# Designing a helical minibinder against a Planctomycetota carrier domain

The target is a carrier domain-containing protein from Planctomycetota, and the sequence used here may be only one domain of it. Carrier domains typically ferry chemical intermediates on a flexible arm attached to a conserved serine.

Target sequence: MTPSIADAVTTTIRSVLRDTGRDGREITPASVLAADIGLDSLDLAQTIVLLERSLGIDPFRSAPTTGSRPPLRTVSDLIAIYTSALNDSLDHS

The binder is a 93-residue helical minibinder. Starting design, which is the first working design: QSMVDIVIDALIKFNKRQKSPDARFDHLDRDLMRKYLEKIDKETDEKKIEKLAEKLVNKLLKQNGKESKAILKAGKEMKYYIWLIFPLLRWMN

Folding the sequences together gives this model.
């Protein structure tokens, strides 16, 4: 039982929506977090909390210090942020 | 809408999502929230941000007069969302 980061992100967003009675929405990598799925800032924060629990990494606590940060608009953006954070964790362990 | 306004709305929504009356703040003092969240918005030291968020939540708890296990847990969650939502909103911009 080792879901991919994409599966973890999608499953987590669905659980946040289900807990607030908004299940049944389409979630694809191209889905815009706010406009297509309807996640507000609280919803996204809840998603990140649950992802930290399931993936063991928190990319938002270690904000980039170089002044360049990846976009955070779509589901694929969120997947990429966690994928990059996992790779960085492996490099420094 | 300002970043502080977005966070205030998120905290009000978080409170409405509490399923038990024991976990809900009967009143969320908007002026108090704005005062502390404006300070947090300007602050960059993670330890100072955490302390300001803790002060805000403790004052809200005192104003509500509840000391149930449920509202104390809700207060801890609120403090964590304040900590997370500001960096998240900055990342999204």

The structures here are models, and each outcome is a computed judgement of the interface, not a measured affinity. Whether any of these designs really binds is unknown.

The target's site has two neighbouring parts. One is a helical stretch from S41 to E52, where L42, L44, A45, I48 and V49 offer greasy surface, with the acidic D40 and D43 close by. The other is a loop region from D58 to L72, which mixes F60, P70 and L72 with the basic R61 and R69. In the starting model, the binder's helix 4 runs along both parts, while its helix 1 covers L42 and the acidic residues.

Each step below tests one or two swaps on the working design of that moment. If you want to practise, stop at the name of the swap and guess.

## The helix 4 tyrosines and the charged face of helix 1

Step 1 is Y81F, in the binder's helix 4. In the model, Y81F renders the binder less sticky toward the target, so the working design stays as it was. Y81 packs against the target's L42, A45, Q46 and V49, but F81 keeps only A45. Contacts slip elsewhere too: K13 loses its salt bridge with D40, R17 its hydrogen bond to Q46, and M92 its packing on L72. The swap removes just a hydroxyl, so that polar group probably helps to hold the tyrosine in place.

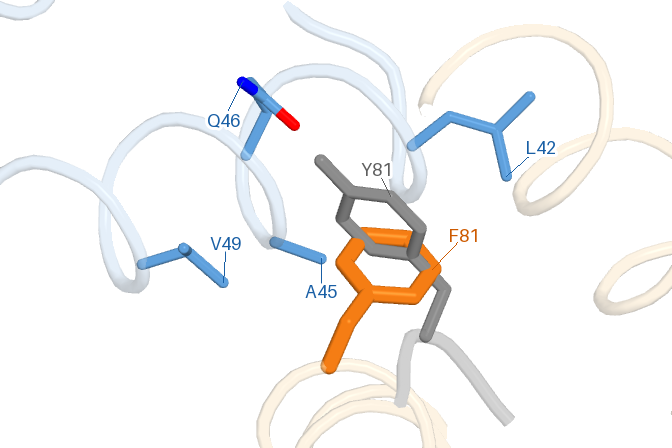
Close-up of Y81F, with the old side chain in gray, the new one in orange, and the target's L42, A45, Q46 and V49 in blue. Throughout, dashed lines are the polar contacts of just the one model drawn; some don't hold up in repeat predictions, and the text doesn't count them.

Step 2 is R17K/Y80F, one swap in helix 1 and one in helix 4. Under this variant, interaction with the target is predicted to be disfavoured, and the working design is kept. R17 packs on the target's L42, forms a salt bridge with D43 and hydrogen-bonds to Q46, despite sitting near the like-charged R22. Y80 packs on V49. The model places neither new side chain reliably enough to read its contacts. Lysine keeps the positive charge but has fewer hydrogen-bonding groups than arginine, which may matter here, though the pair can't be separated from this step alone.

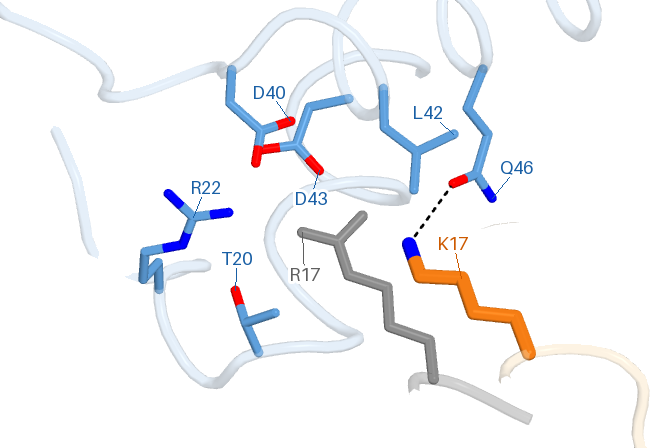
Close-up of R17K, with the target's T20, R22, D40, L42, D43 and Q46 drawn.

## The middle and end of helix 4

Step 3 is I85L, midway along helix 4. The predicted verdict on I85L is improved binding, and the swap is carried forward. I85 packs on the target's A45, while L85 packs on both S41 and A45. R17 loses its hydrogen bond to Q46 along the way, and the model still favours the change. The two side chains are the same size and equally greasy, so the likely benefit is one of shape, with leucine reaching a little more of the helix.

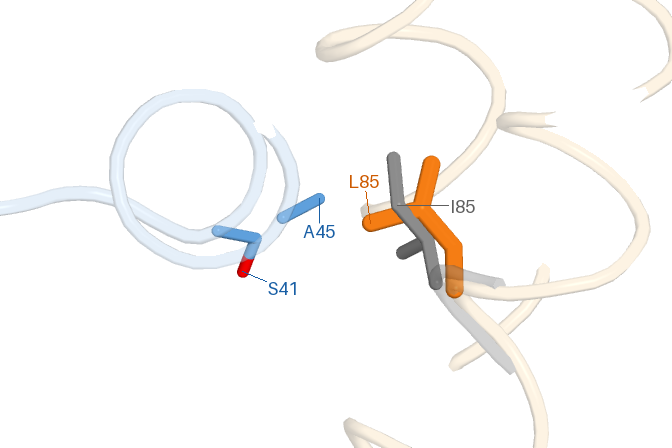
Close-up of I85L, with the target's S41 and A45 drawn.

Step 4 is L89Y/M92L, near the end of helix 4. Predicted annotation for L89Y/M92L: affinity-reducing. The working design, now carrying L85, stays in place. L89 only grazes the target's S41, and Y89 finds no lasting contact at all. M92 packs on L44 and L72, and so does L92. The contacts therefore say little about the loss. A bulkier, more polar residue at 89 may be harder to fit, but the swaps came together and neither can be blamed alone.

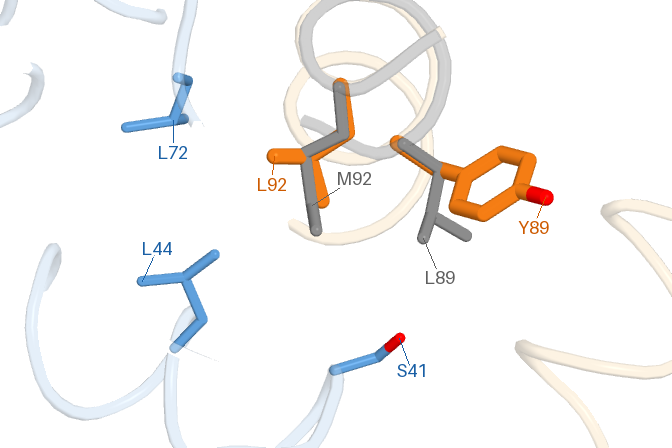
Close-up of M92L and L89Y, with the target's S41, L44 and L72 drawn.

Step 5 is L61A/P87R, the first swap in helix 3 and the second in helix 4. Computed for L61A/P87R: tighter binding to the target, by a large margin. Both swaps are carried forward. Position 61 has no steady contact with the target as leucine or as alanine. At 87, proline makes only slight contact with the target's F60, whereas arginine packs on F60 and A63 and hydrogen-bonds to the backbone of F60. A long side chain with a polar end plausibly suits this loop, although this step doesn't separate the two swaps.

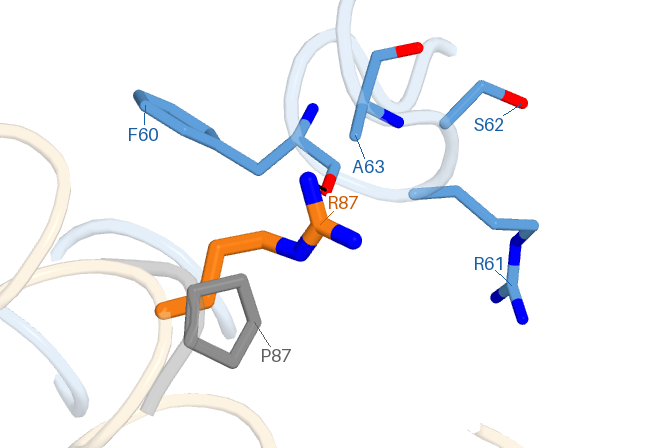
Close-up of P87R, with the target's F60, R61, S62 and A63 drawn.

## Helix 3 and the F14 contact

Step 6 is N58K, in helix 3. Scored N58K. Predicted verdict: neutral. The working design doesn't change. Neither N58 nor K58 makes steady contact with the target, so the added positive charge has nothing nearby to act on. The model does show a new hydrogen bond from the backbone of the binder's W91 to the target's R69, but the overall prediction hardly moves.

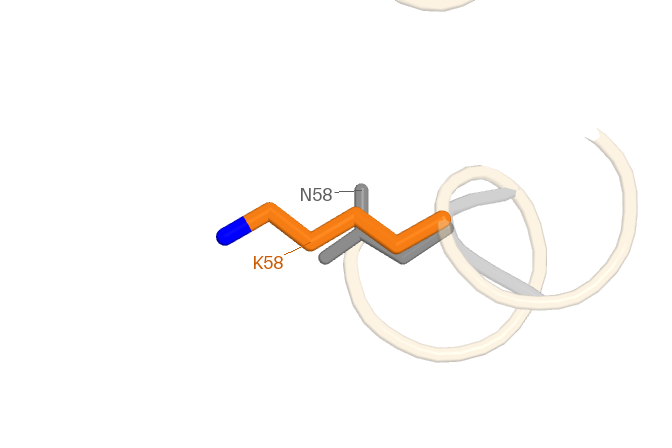
Close-up of N58K, where no target residue is close enough to be drawn.

Step 7 is Q63L, also in helix 3. The model renders the Q63L binder no more or less sticky toward the target, and the working design stays. This swap trades a polar side chain for a greasy one, but neither version has a steady contact with the target. Position 63 appears to sit outside the interface, which would explain why the change in polarity goes unnoticed.

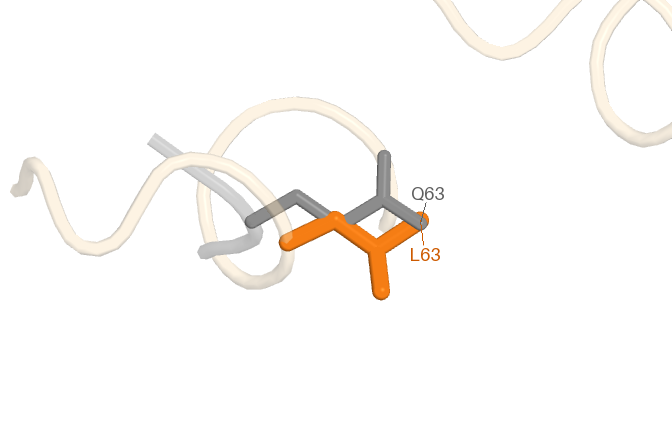
Close-up of Q63L, where no target residue is close enough to be drawn.

Step 8 is F14W, in helix 1. Under the F14W variant, interaction with the target is predicted to be unaffected, and F14 remains in the working design. F14 packs on the target's L42, and W14 does the same. Both are large aromatic residues, and the bigger ring system picks up no additional partner, so there is little reason to expect a difference.

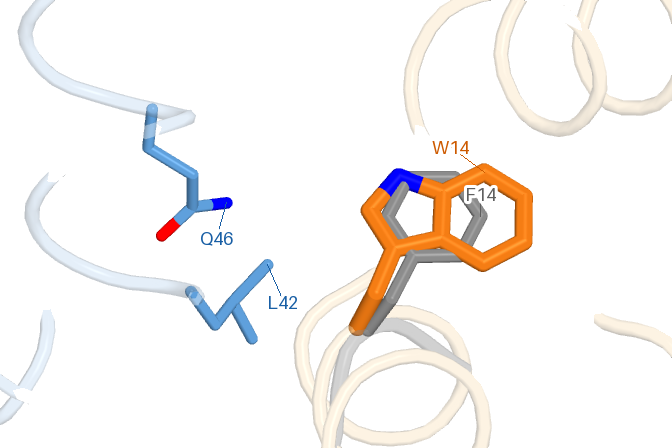
Close-up of F14W, with the target's L42 and Q46 drawn.

## W91 and its surroundings

Step 9 is W91Q, near the end of helix 4. The predicted verdict on W91Q is reduced binding, and the drop is large, so W91 stays. The tryptophan packs on the target's F60, R69, P70, L72 and I81, and also hydrogen-bonds to the backbone of P70. Q91 keeps that hydrogen bond and the packing on R69 and L72, but loses F60, P70 and I81. Y80 gains packing on R61, and W83 and L84 gain it on F60, without making up the difference. Glutamine is probably too small and too polar to fill the space.

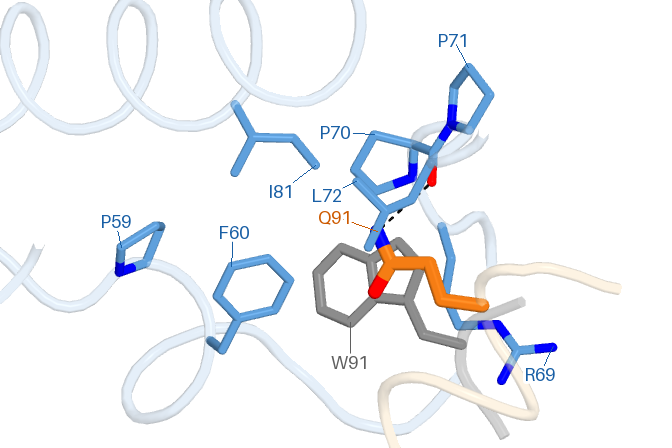
Close-up of W91Q, with the target's P59, F60, R69, P70, P71, L72 and I81 drawn.

Step 10 is A61L, which restores the starting residue in helix 3. Predicted annotation for A61L: affinity-neutral. The working design keeps A61. Neither side chain has a steady contact with the target, though the binder's E50 gains a salt bridge with the target's R61. The result also helps to read step 5: undoing L61A costs almost nothing, so P87R probably supplied most of that gain.

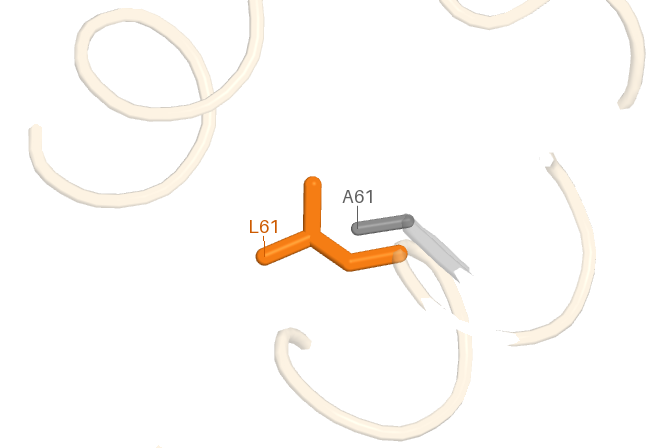
Close-up of A61L, where no target residue is close enough to be drawn.

Step 11 is W91E. Computed for W91E: weaker binding to the target, again by a large margin. The working design is unchanged. E91 has only faint contact with the target's F60 and R69, and the rest of the tryptophan's contacts are gone. R90 loses its backbone hydrogen bond to R69, and M92 its packing on L72. New contacts appear from E77 to R53, Y80 to R61 and W83 to F60, but they don't compensate. A small acidic side chain seems a poor match for a largely greasy pocket, even with R69 beside it.

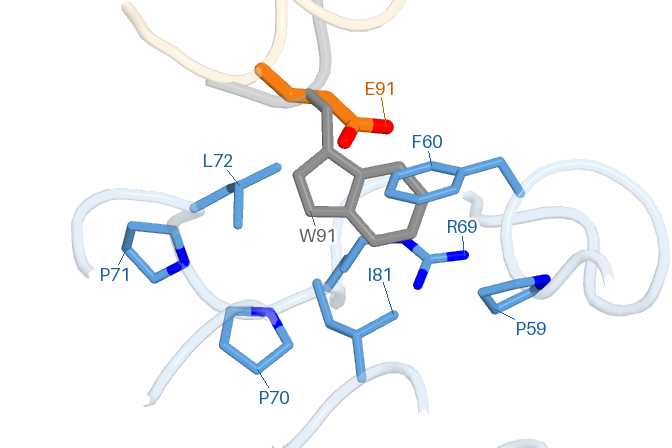
Close-up of W91E, with the target's P59, F60, R69, P70, P71, L72 and I81 drawn.

Step 12 is Y80F, in helix 4. Scored Y80F. Predicted verdict: neutral. Y80 stays in the working design, where it packs on the target's V49 and hydrogen-bonds to E52. F80 keeps the packing and loses the hydrogen bond, so that bond seems to add little. This swap was half of step 2, which makes R17K the likelier source of the loss there, with the caution that the working design has changed since.

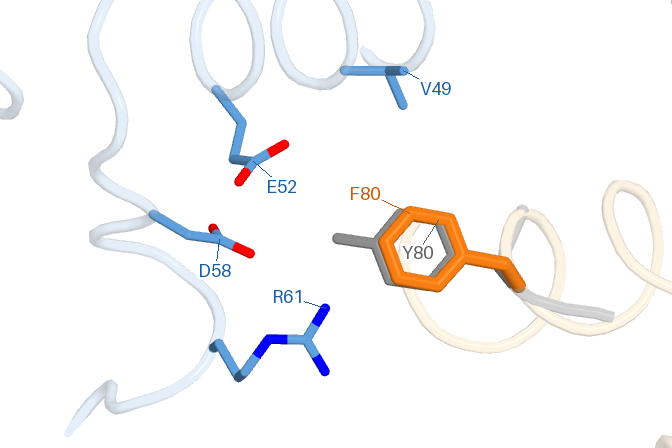
Close-up of Y80F, with the target's V49, E52, D58 and R61 drawn.

Step 13 is W91L. In the model, W91L renders the binder much less sticky toward the target, and W91 is retained. L91 still packs on the target's F60 and R69, but gives up P70, L72, I81 and the hydrogen bond to the backbone of P70. Leucine is greasy, so hydrophobic character alone doesn't appear to be enough. The size of the tryptophan's ring system probably matters as well.

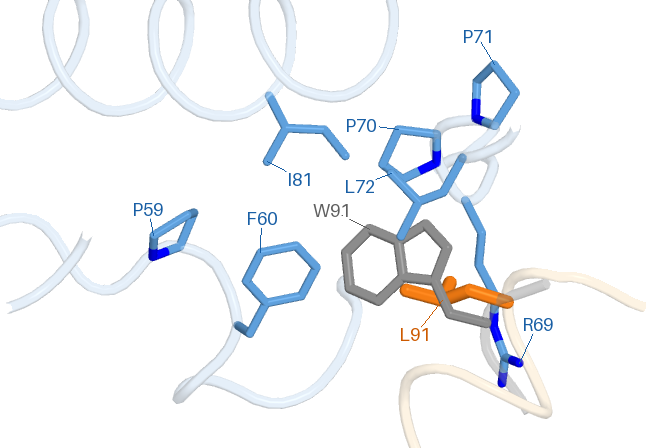
Close-up of W91L, with the target's P59, F60, R69, P70, P71, L72 and I81 drawn.

## Helix 4 against the target helix, with helix 1 alongside

Step 14 is L85N. Under the L85N variant, interaction with the target is predicted to be disfavoured, so L85 stays. The leucine packs on the target's S41 and A45. N85 packs on S41 and gains a hydrogen bond to it, but loses A45. The polar gain evidently doesn't cover the cost, probably because this spot rewards a greasy side chain.

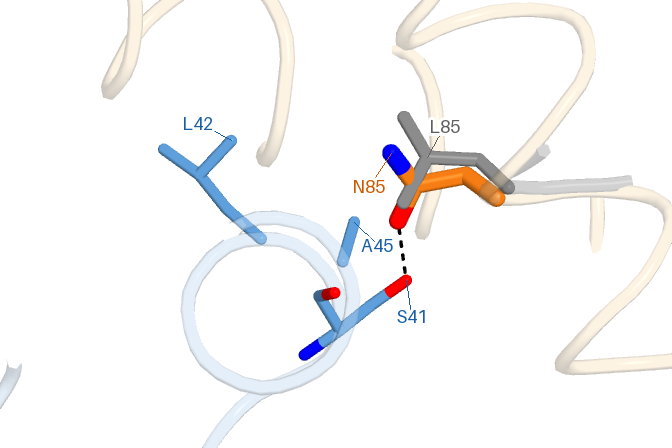
Close-up of L85N, with the target's S41, L42 and A45 drawn.

Step 15 is K13I/Y81L, pairing helix 1 with helix 4. The predicted verdict on K13I/Y81L is reduced binding, by a large margin, and the working design holds. I13 still packs on the target's L42 but can't form the salt bridge that K13 makes with D40. L81 keeps L42 and loses A45, Q46 and V49. R17 also loses its packing on L42, while the W91 backbone gains a hydrogen bond to R69. Losing a charge and an aromatic ring together plausibly hurts, but the shares can't be divided.

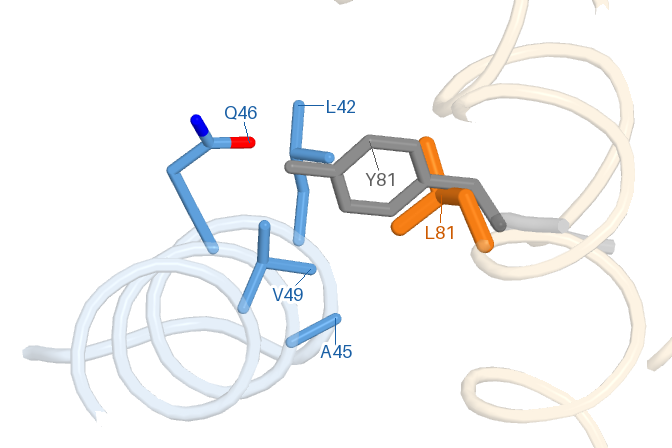
Close-up of Y81L, with the target's L42, A45, Q46 and V49 drawn.

Step 16 is R87F, in helix 4. Predicted annotation for R87F: affinity-reducing. R87 stays. F87 still packs on the target's F60, but the hydrogen bond to that residue's backbone and the packing on A63 both disappear. L88 also loses F60. Y80 gains packing on R61, and the W91 backbone gains a hydrogen bond to R69. An aromatic side chain can meet F60, but it has no polar end to offer the loop, which is a likely reason for the loss.

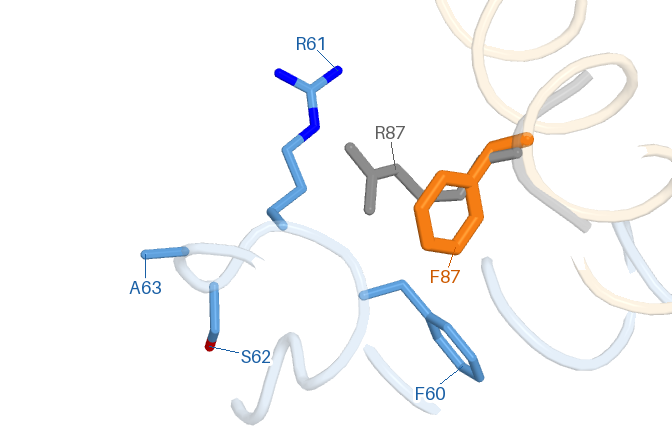
Close-up of R87F, with the target's F60, R61, S62 and A63 drawn.

Step 17 is E77A/L88I, both in helix 4. Computed for E77A/L88I: unaltered binding to the target. The working design stays as it is. Position 77 has no steady target contact before or after. L88 packs on the target's L44, A45, I48 and F60, and I88 keeps all of these except F60. Y81 gains a hydrogen bond to Q46. Isoleucine is as greasy as leucine and the same size, which may be why so little changes.

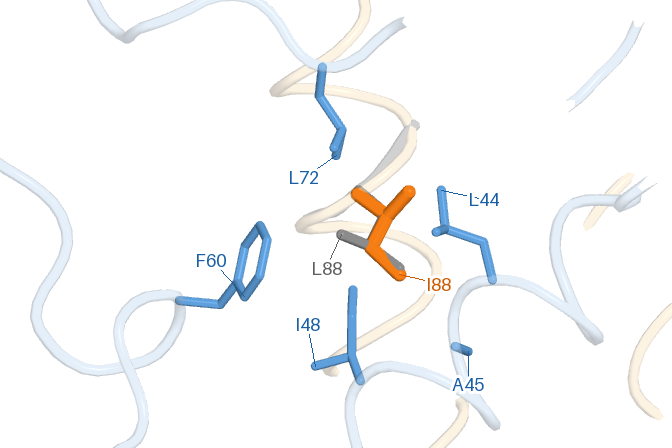
Close-up of L88I, with the target's L44, A45, I48, F60 and L72 drawn.

Step 18 is A10I/R87N, in helices 1 and 4. Scored A10I/R87N. Predicted verdict: loss, and a large one. The working design is unchanged. A10 lies at the edge of contact with the target's L42, and I10 packs on it properly. N87 hydrogen-bonds to the backbones of F60 and R61 and packs on A63, but no longer packs on F60. R17 loses T20, L85 loses both S41 and A45, and the W91 backbone gains a bond to R69. Asparagine is shorter than arginine, and the larger residue at 10 may disturb the fit, but the two effects can't be told apart.

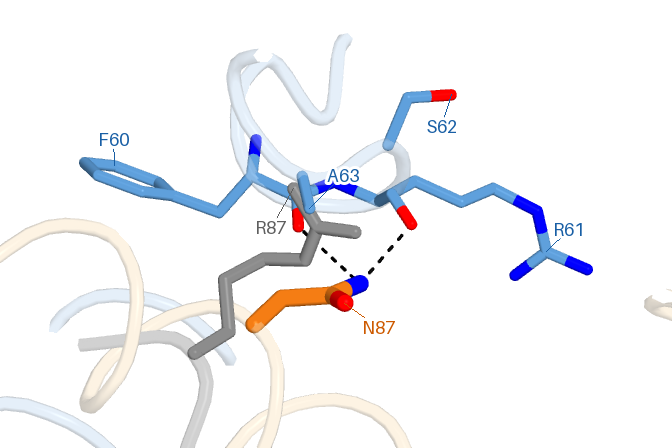
Close-up of R87N, with the target's F60, R61, S62 and A63 drawn.

## The design that comes out on top

The best design overall is the one from step 5. It carries I85L, L61A and P87R, and it is predicted to bind far better than the start.

Final design: QSMVDIVIDALIKFNKRQKSPDARFDHLDRDLMRKYLEKIDKETDEKKIEKLAEKLVNKLAKQNGKESKAILKAGKEMKYYIWLLFRLLRWMN

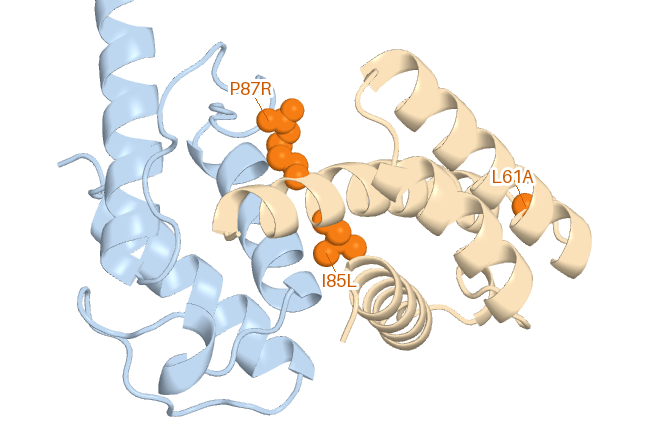
The whole final complex, with the target in pale blue, the binder in pale orange, and the side chains that differ from the start shown as orange spheres.

## What this target wants from a binder

The predictions favor a large aromatic residue at 91, set among the target's F60, R69, P70, L72 and I81. Glutamine, glutamate and leucine all cost a lot there, so neither a hydrogen bond nor greasiness replaces tryptophan.

At 87, they favor arginine, which combines packing on F60 with a hydrogen bond to its backbone. Phenylalanine keeps only the first and does worse. Asparagine keeps only the second and does much worse, though it was tested alongside A10I.

Against the target's helix, 85 wants leucine, ahead of isoleucine and asparagine. Position 81 wants tyrosine: phenylalanine alone is worse, and leucine did badly in a pair. Position 88 seems content with either leucine or isoleucine.

On helix 1, a positive charge at 13 and arginine at 17 suit the acidic D40 and D43, but the evidence is softer because both were changed only in pairs. An aromatic residue at 14 is enough, be it phenylalanine or tryptophan, and 80 accepts tyrosine or phenylalanine. The loss at 89 and 92 remains unassigned.

Helix 3 positions 58, 61 and 63 hardly affect the prediction, so they are poor places to look for affinity. Above all, avoid shrinking W91, removing either the reach or the polar end of R87, and putting polar groups where L85 meets the helix.